The surface this nanobody covers is centered on a helix rich in small residues and the loop that follows it, with an exposed aspartate among them. It belongs to a PurM-like C-terminal domain-containing protein from a Candidatus Rokubacteria bacterium. Nothing here was measured: the structures and all changes in binding come from computation.

Target sequence: MVSVTLLGEAARPVLRSTARPGDVVAVTGTLGRSAAGLAVLERETAPRGVDAARLDDVTGAHLRPRPRVDEGRWLAGAGGVTAMMDLSDGLATDLGRLVAESGAGARVDVERLPIAAATRVVAEALDADPVDWATGGGEDYELLVVCEPTALARLRDGLPAATGTMLTAVGEIVAGSGTRWLDGRGRAVAVAPGFEHFRE

Starting nanobody: QVQLQESGGGLVEAGGSLRLSCLGSGLTISNYIIGWFRQAPGKEREFVASIIASSGITNYADSVKGRFTISRDNAKNTVYLQMSSLKPEDTAVYYCAGFLIGEPGVWGQGTQVTVSS

Here is the predicted structure of the unmutated complex.
């Protein structure tokens, strides 16, 4: 209950469509934990080979999301953030909305996506690709943060010092349109779309 | 001149304890968020622990929760990191840093911690 109000209210004062080519795309915390939790909860029996702590980690992320109120407030006041929004419908969908509103595109290095160890272990047990959850899974309730490149080091160091939550650079705003998803060799990677209301 | 200086590093056996100190000179730590970071060879610097020196509110990286304790003594202008149950993977150069909103971070020179197995 409180977390939903928080995500909708706390993150919005900074979210103008001001992302510009060369800006850094970053995310708070880790991605795909909620989707992993949902995958576990939808089964009749627990996945084999995953200990209780890891199962509790991902299912807890789905059932009891922790809103990033303090993180959003800190980032909004720190300077150098050019756009920010909550990640509710998945990174692919939400980043797509952000860049469309800014009249820009993005590129994302999938190898840089912050994926928790528990999420990776659950993905292996379910024969799933954790990148699919990190890019297309919803309800993470992390923040998508776009910042000036000169601010990145300060934000990356200061956010965990102030809040305990990590900030990870995953890509860059570019000229043009759309989001390109790249592997470590710069080749395009197919990314499963998240929940897509606007395509209906 | 604003400086942070770490001390207390050294060699310790696995399971042992060390206390690191971070002394402020030319700054008043109670105005800062003070953090400890560490960097192992070939790895990126990572967050360890922080304290908002005025309020005493603390944060910890998951890898050190329950083993490390950050504290401050504002009268001595010093922040401490009590490290217990040390593991070989805790081996790193430990840095103290101070943060104010809108300003670059102030960093110490680092102190080496080596945990032998």
């Amino acid at each position: 209950m409180v977390s939903v109000t928080l995500l909708g209210e706390a993150a919005r004062p900074v979210l103008r469509s001001t992302a510009r080519p060369g800006d850094v795309v970053a995310v708070t915390g880790t991605l795909g934990r909620s989707a992993a939790g949902l995958a576990v909860l939808e089964r009749e029996t627990a996945p084999r080979g995953v200990d209780a702590a890891r199962l509790d980690d991902v299912t807890g992320a789905h059932l009891r999301p922790r809103p990033r109120v303090d993180e959003g407030r800190w980032l909004a006041g720190a300077g150098g953030v050019t756009a920010m929004m909550d990640l509710s419908d998945g990174l692919a969908t939400d980043l797509g909305r952000l860049v469309a509103e800014s009249g820009a595109g993005a590129r994302v290095d999938v190898e840089r996506l912050p994926i928790a160890a528990a999420t990776r272990v659950v993905a292996e047990a379910l024969d799933a690709d954790p990148v699919d959850w990190a890019t297309g899974g919803g309800e993470d309730y992390e923040l998508l943060v776009v910042c000036e490149p000169t601010a990145l080091a300060r934000l990356r160091d200061g956010l965990p010092a102030a809040t305990g939550t990590m900030l990870t650079a995953v890509g860059e705003i570019v000229a043009g349109s759309g989001t390109r998803w790249l592997d470590g060799r710069g080749r395009a990677v197919a990314v499963a779309p998240g929940f897509e209301h606007f395509r209906e | 001149q604003v400086q942070l200086q770490e001390s207390g590093g050294g060699l310790v056996e696995a399971g042992g304890s060390l206390r690191l100190s971070c002394l402020g000179s030319g700054l008043t730590i109670s105005n800062y968020i003070i953090g400890w970071f560490r960097q192992a060879p070939g790895k990126e610097r990572e967050f360890v622990a922080s304290i908002i020196a005025s309020s005493g509110i603390t944060n910890y990286a998951d890898s050190v929760k329950g083993r490390f304790t950050i504290s401050r003594d504002n009268a001595k202008n010093t922040v401490y990191l009590q490290m217990s149950s040390l593991k070989p993977e805790d081996t790193a150069v430990y840095y103290c840093a101070g943060f104010l909103i809108g300003e670059p971070g102030v960093w110490g020179q680092g102190t080496q911690v080596t945990v032998s197995s």

Residues are numbered sequentially along each chain, not by an antibody scheme. At the start, the nanobody's framework residues Phe37, Arg45 and Trp107 gather around target Asp157, with Arg45 forming a salt bridge. Framework Phe47 and residues from all three CDR loops meet the target around Ala161. Each variant carries one replacement in the nanobody and is compared with the parent, the best design up to that point.

The first replacement is Ile33→Arg, in CDR1, where the isoleucine rests against target Ala161 and Ala162. Predicted binding is weaker. The variant cannot be placed reliably on the target, so its contacts are unknown. Two alanine methyl groups offer nothing to balance a charge, which probably makes them poor neighbors for arginine.

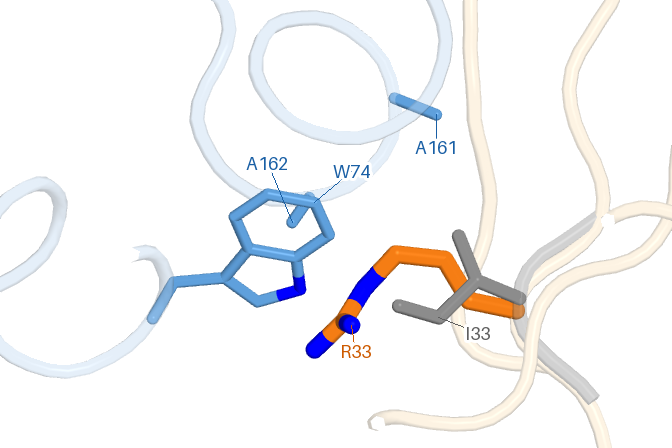
Ile33→Arg near target Trp74, Ala161 and Ala162, with the old side chain gray, the new one orange and target residues blue. Throughout, dashed lines are the polar contacts of just the one model drawn; only those that persist from model to model count as bonds in the text.

Ile33→Lys puts a slimmer positive side chain in place of the isoleucine beside the same two alanines. It is predicted to weaken binding, and again no dependable pose emerges. Both results suggest that this spot prefers a compact hydrocarbon to a long, charged chain.

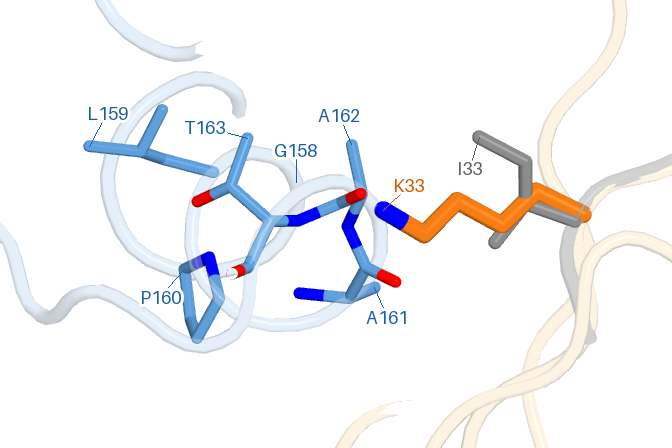
Ile33→Lys laid onto the parent's pose, near target Pro160, Ala161 and Ala162.

In CDR3, Phe99 lies across target Asp157, Gly158 and Ala161, and Phe99→Tyr adds a hydroxyl to its ring. The replacement is computed to be unfavorable, with the binding geometry left uncertain. Glycine has no side chain, so a ring can sit close to the helix there, and the hydroxyl may lack room or a hydrogen-bond partner.

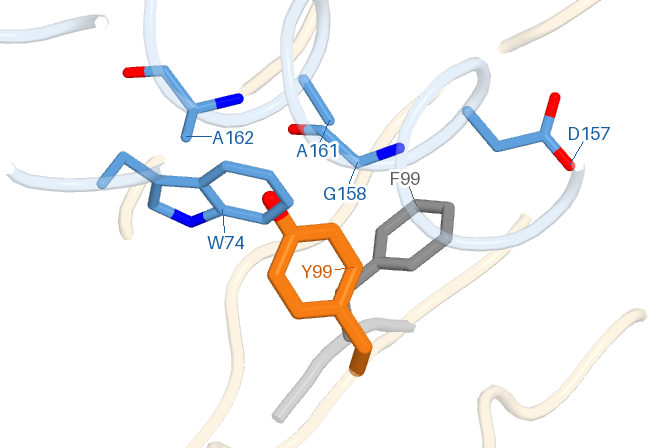
Phe99→Tyr laid onto the parent's pose, near target Asp157, Gly158 and Ala161.

Ile101→Leu changes a CDR3 residue that only grazes Trp74, Gly77 and Ala78 on a second target helix. Predicted binding is stronger, and this variant becomes the parent. Leu101 settles against all three residues. Leucine has the same atoms as isoleucine but branches one carbon farther from the backbone, which probably brings its bulk within reach of this nonpolar patch.

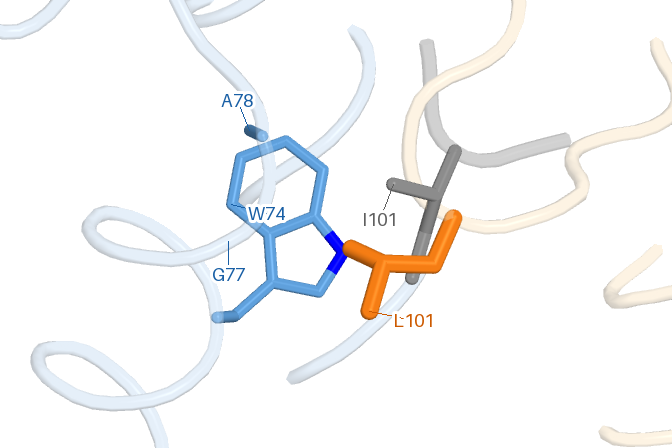
Ile101→Leu beside target Trp74, Gly77 and Ala78.

Farther along CDR3, Pro104→Leu replaces a proline in marginal contact with target Arg154. This is predicted to destabilize the complex severely, and no trustworthy pose is found. So slight a contact does not explain the loss. Proline restricts the backbone, and its role may be to hold the loop in shape.

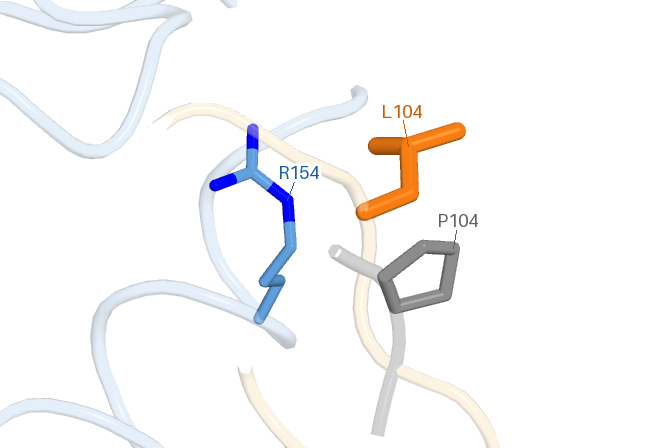
Pro104→Leu near target Arg154.

Asn59, in CDR2, lies against target Thr163 and Gly164, where the helix gives way to a loop. With Asn59→Val, predicted binding is much weaker and the nanobody's position is unresolved. Helix ends expose backbone carbonyls, which an asparagine amide can hydrogen-bond to and valine cannot, so the loss of polarity is a plausible cause.

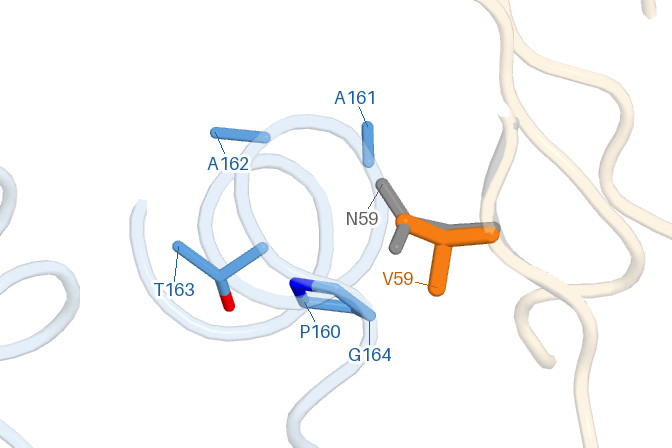
Asn59→Val laid onto the parent's pose, near target Ala161, Thr163 and Gly164.

Phe99→Asp exchanges the ring over target Asp157, Gly158 and Ala161 for a short acidic group. It is computed to be highly unfavorable, and the model settles on no clear arrangement. The replacement removes a broad nonpolar face, and would probably also put a negative charge near that of Asp157.

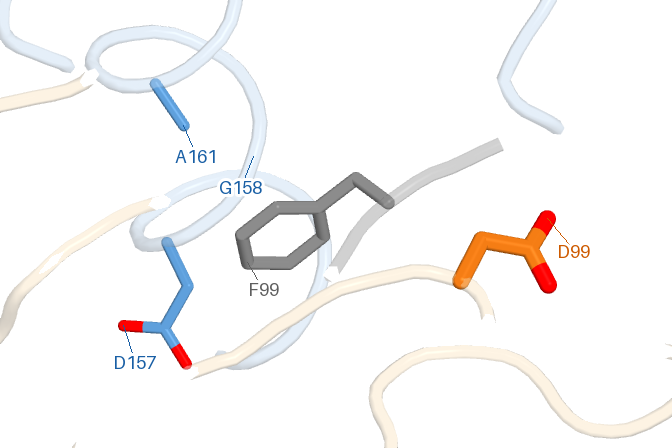
Phe99→Asp laid onto the parent's pose, near target Asp157, Gly158 and Ala161.

Phe99→Ile offers those three target residues a branched hydrocarbon instead of the ring. The change is predicted to weaken binding greatly, leaving the pose in doubt. Being hydrophobic is evidently not enough, perhaps because isoleucine is too short and thick to cover the helix as a flat ring does.

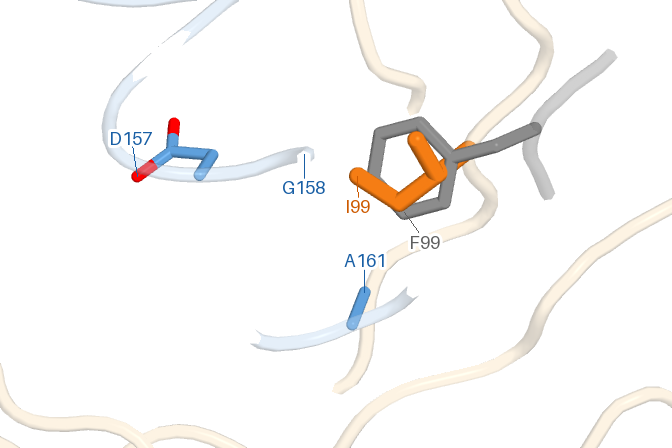
Phe99→Ile near target Asp157, Gly158 and Ala161.

Asn59→Gly removes the side chain that meets target Thr163 and Gly164. Predicted binding is far weaker, with no reliable contacts to inspect. Glycine cannot crowd its neighbors, so the result suggests that asparagine contributes something of its own, although added flexibility in CDR2 could also matter.

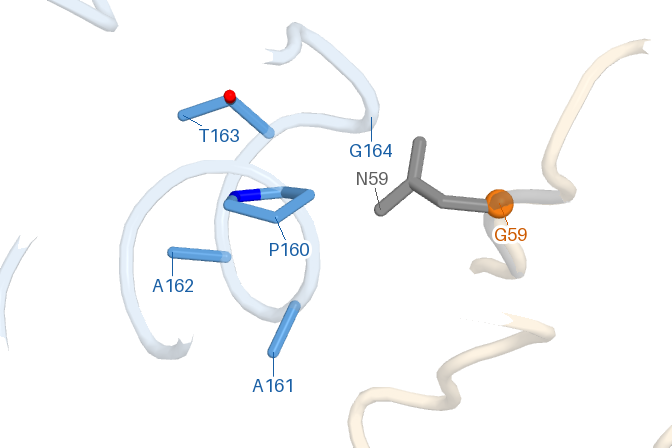
Asn59→Gly laid onto the parent's pose, near target Ala161, Thr163 and Gly164.

Asn59→Leu puts a nonpolar side chain of similar outline where the amide meets that threonine and glycine. It is predicted to destabilize the complex sharply, and the placement is again uncertain. Valine, glycine and leucine differ in size but all lack the amide, which points to hydrogen bonding as the shared deficit.

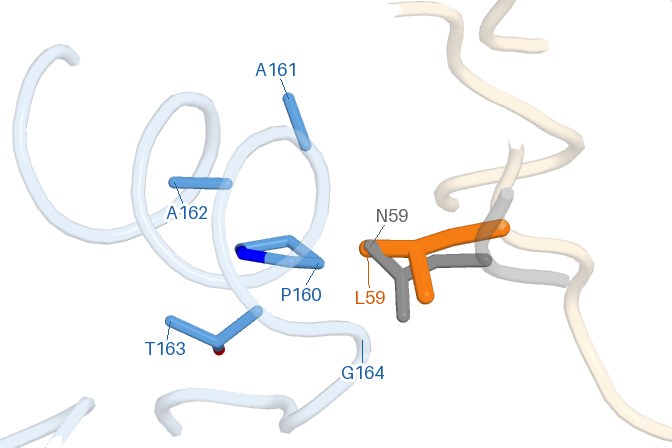
Asn59→Leu near target Ala161, Thr163 and Gly164.

Ser50, also in CDR2, touches target Ala161 and hydrogen-bonds to its backbone. Ser50→Met is computed to be very unfavorable and yields no credible pose. Methionine cannot donate that bond, and it is probably too long for a place where the two proteins approach so closely.

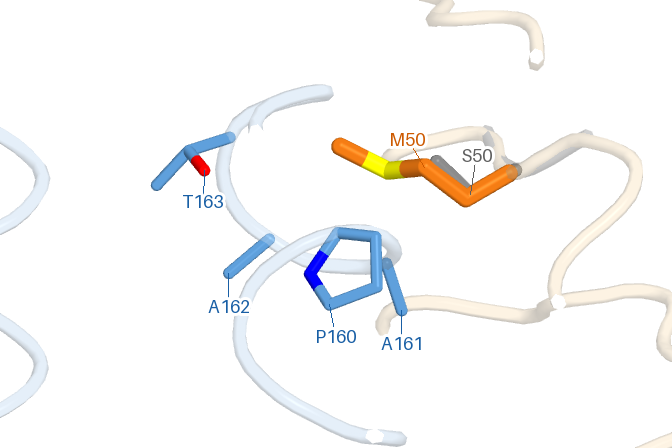
Ser50→Met laid onto the parent's pose, near target Pro160, Ala161 and Ala162.

Gly105→Pro alters a CDR3 position that has no consistent contact with the target. It is predicted to stabilize the complex and joins Leu101 in the parent. Pro105 now rests against target Arg154. Its ring supplies a contact surface that glycine lacks, and it may also stiffen the loop, reducing the freedom given up on binding.

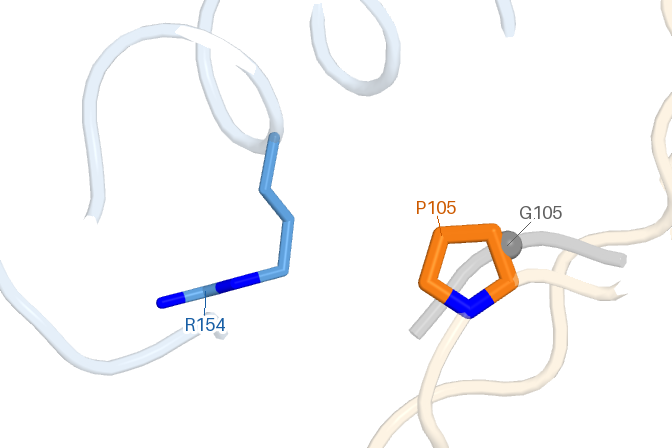
Gly105→Pro beside target Arg154.

Phe99→Leu replaces the ring on target Asp157, Gly158 and Ala161 with a side chain that branches at the same carbon. Predicted binding is much weaker, and the pose cannot be trusted. Of the four replacements here, only tyrosine keeps the ring, and only it avoids a large loss. The site seems to need a flat aromatic face, preferably without a polar tip.

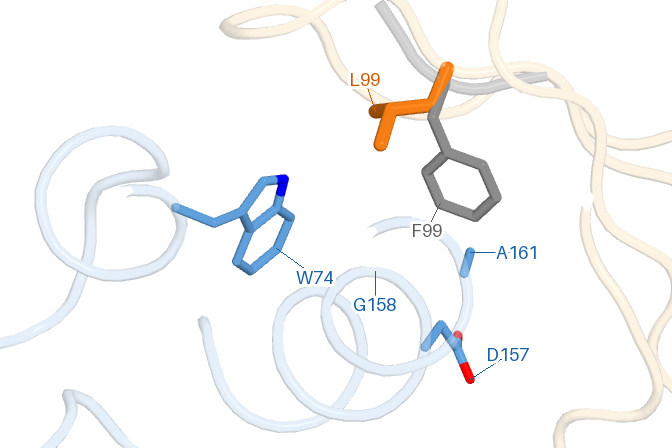
Phe99→Leu laid onto the parent's pose, near target Trp74, Asp157, Gly158 and Ala161.

Gly102→Arg introduces a long, charged side chain at another CDR3 position without lasting target contact. The replacement is predicted to strengthen binding and is carried forward with Leu101 and Pro105. Arg102 lies against target Gly77 and Ala78 and hydrogen-bonds to the backbone of Gly77. Arginine probably suits this helix end because it combines a hydrocarbon stem for packing with donors for an exposed carbonyl.

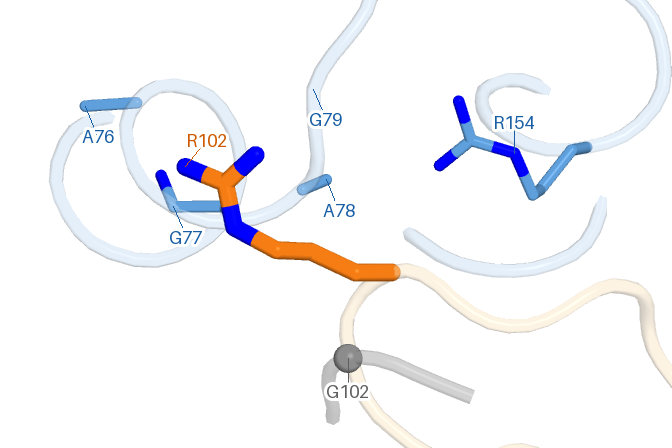
Gly102→Arg beside target Ala76, Gly77, Ala78 and Gly79.

Arg102→Met substitutes a long, uncharged chain for the arginine that touches target Ala78 and bonds to Gly77. It is computed to be unfavorable, so the parent keeps arginine. Met102 still reaches Ala78 but loses both the hydrogen bond and the packing at Gly77. This suggests that arginine's polar end matters as well as its length.

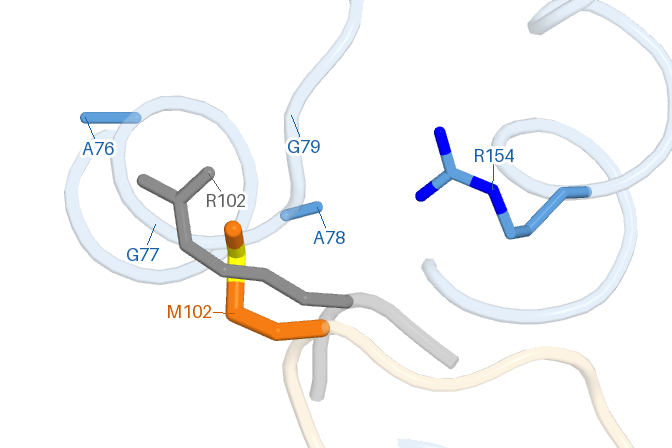
Arg102→Met beside target Ala76, Gly77, Ala78 and Gly79.

Ser50→Ala removes the hydroxyl from the serine that touches and hydrogen-bonds to target Ala161. Predicted binding is weaker. Ala50 keeps the contact but not the bond, and elsewhere the parent's salt bridge between framework Glu44 and target Arg156 disappears, so the cost may not be wholly local. Together with the larger loss for methionine, this suggests that position 50 needs to be both small and able to hydrogen-bond.

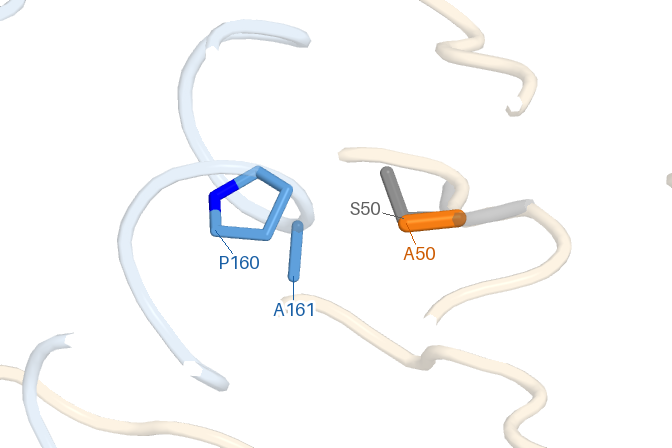
Ser50→Ala beside target Pro160 and Ala161.

The best design overall combines Ile101→Leu, Gly102→Arg and Gly105→Pro, all in CDR3. Its predicted binding is far stronger than that of the starting nanobody, and its interface is modelled with confidence. In that model, Asn59 also hydrogen-bonds to the backbone of target Ala161, consistent with the inferred need for its amide.

Final nanobody: QVQLQESGGGLVEAGGSLRLSCLGSGLTISNYIIGWFRQAPGKEREFVASIIASSGITNYADSVKGRFTISRDNAKNTVYLQMSSLKPEDTAVYYCAGFLLREPPVWGQGTQVTVSS

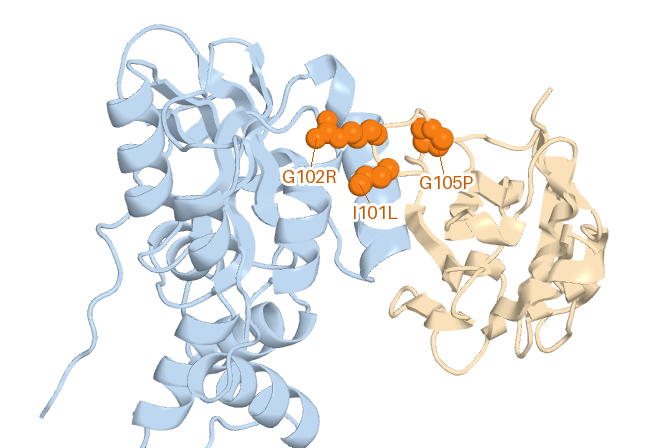
The final complex, with the target pale blue, the nanobody pale orange and the side chains that differ from the start as orange spheres.

Against this target, the predictions favor preserving the close fit around target Ala161: a compact hydrophobic isoleucine at nanobody position 33, a small hydrogen-bonding serine at 50, an asparagine amide at 59 and a phenylalanine ring at 99. The framework supports this core in the model, with Phe47 on target Pro160 and Ala161, Phe37, Arg45 and Trp107 around target Asp157, and Glu44 paired with target Arg156, though none of these was varied.

The predicted gains lie where CDR3 began with little contact. They favor leucine at 101 against target Trp74, Gly77 and Ala78, arginine at 102 to reach the Gly77 backbone, and proline at 105 against target Arg154, with Pro104 retained. They argue against long positive side chains at 33, a lost ring or an added hydroxyl at 99, and giving up the hydrogen-bonding groups at 50, 59 or 102.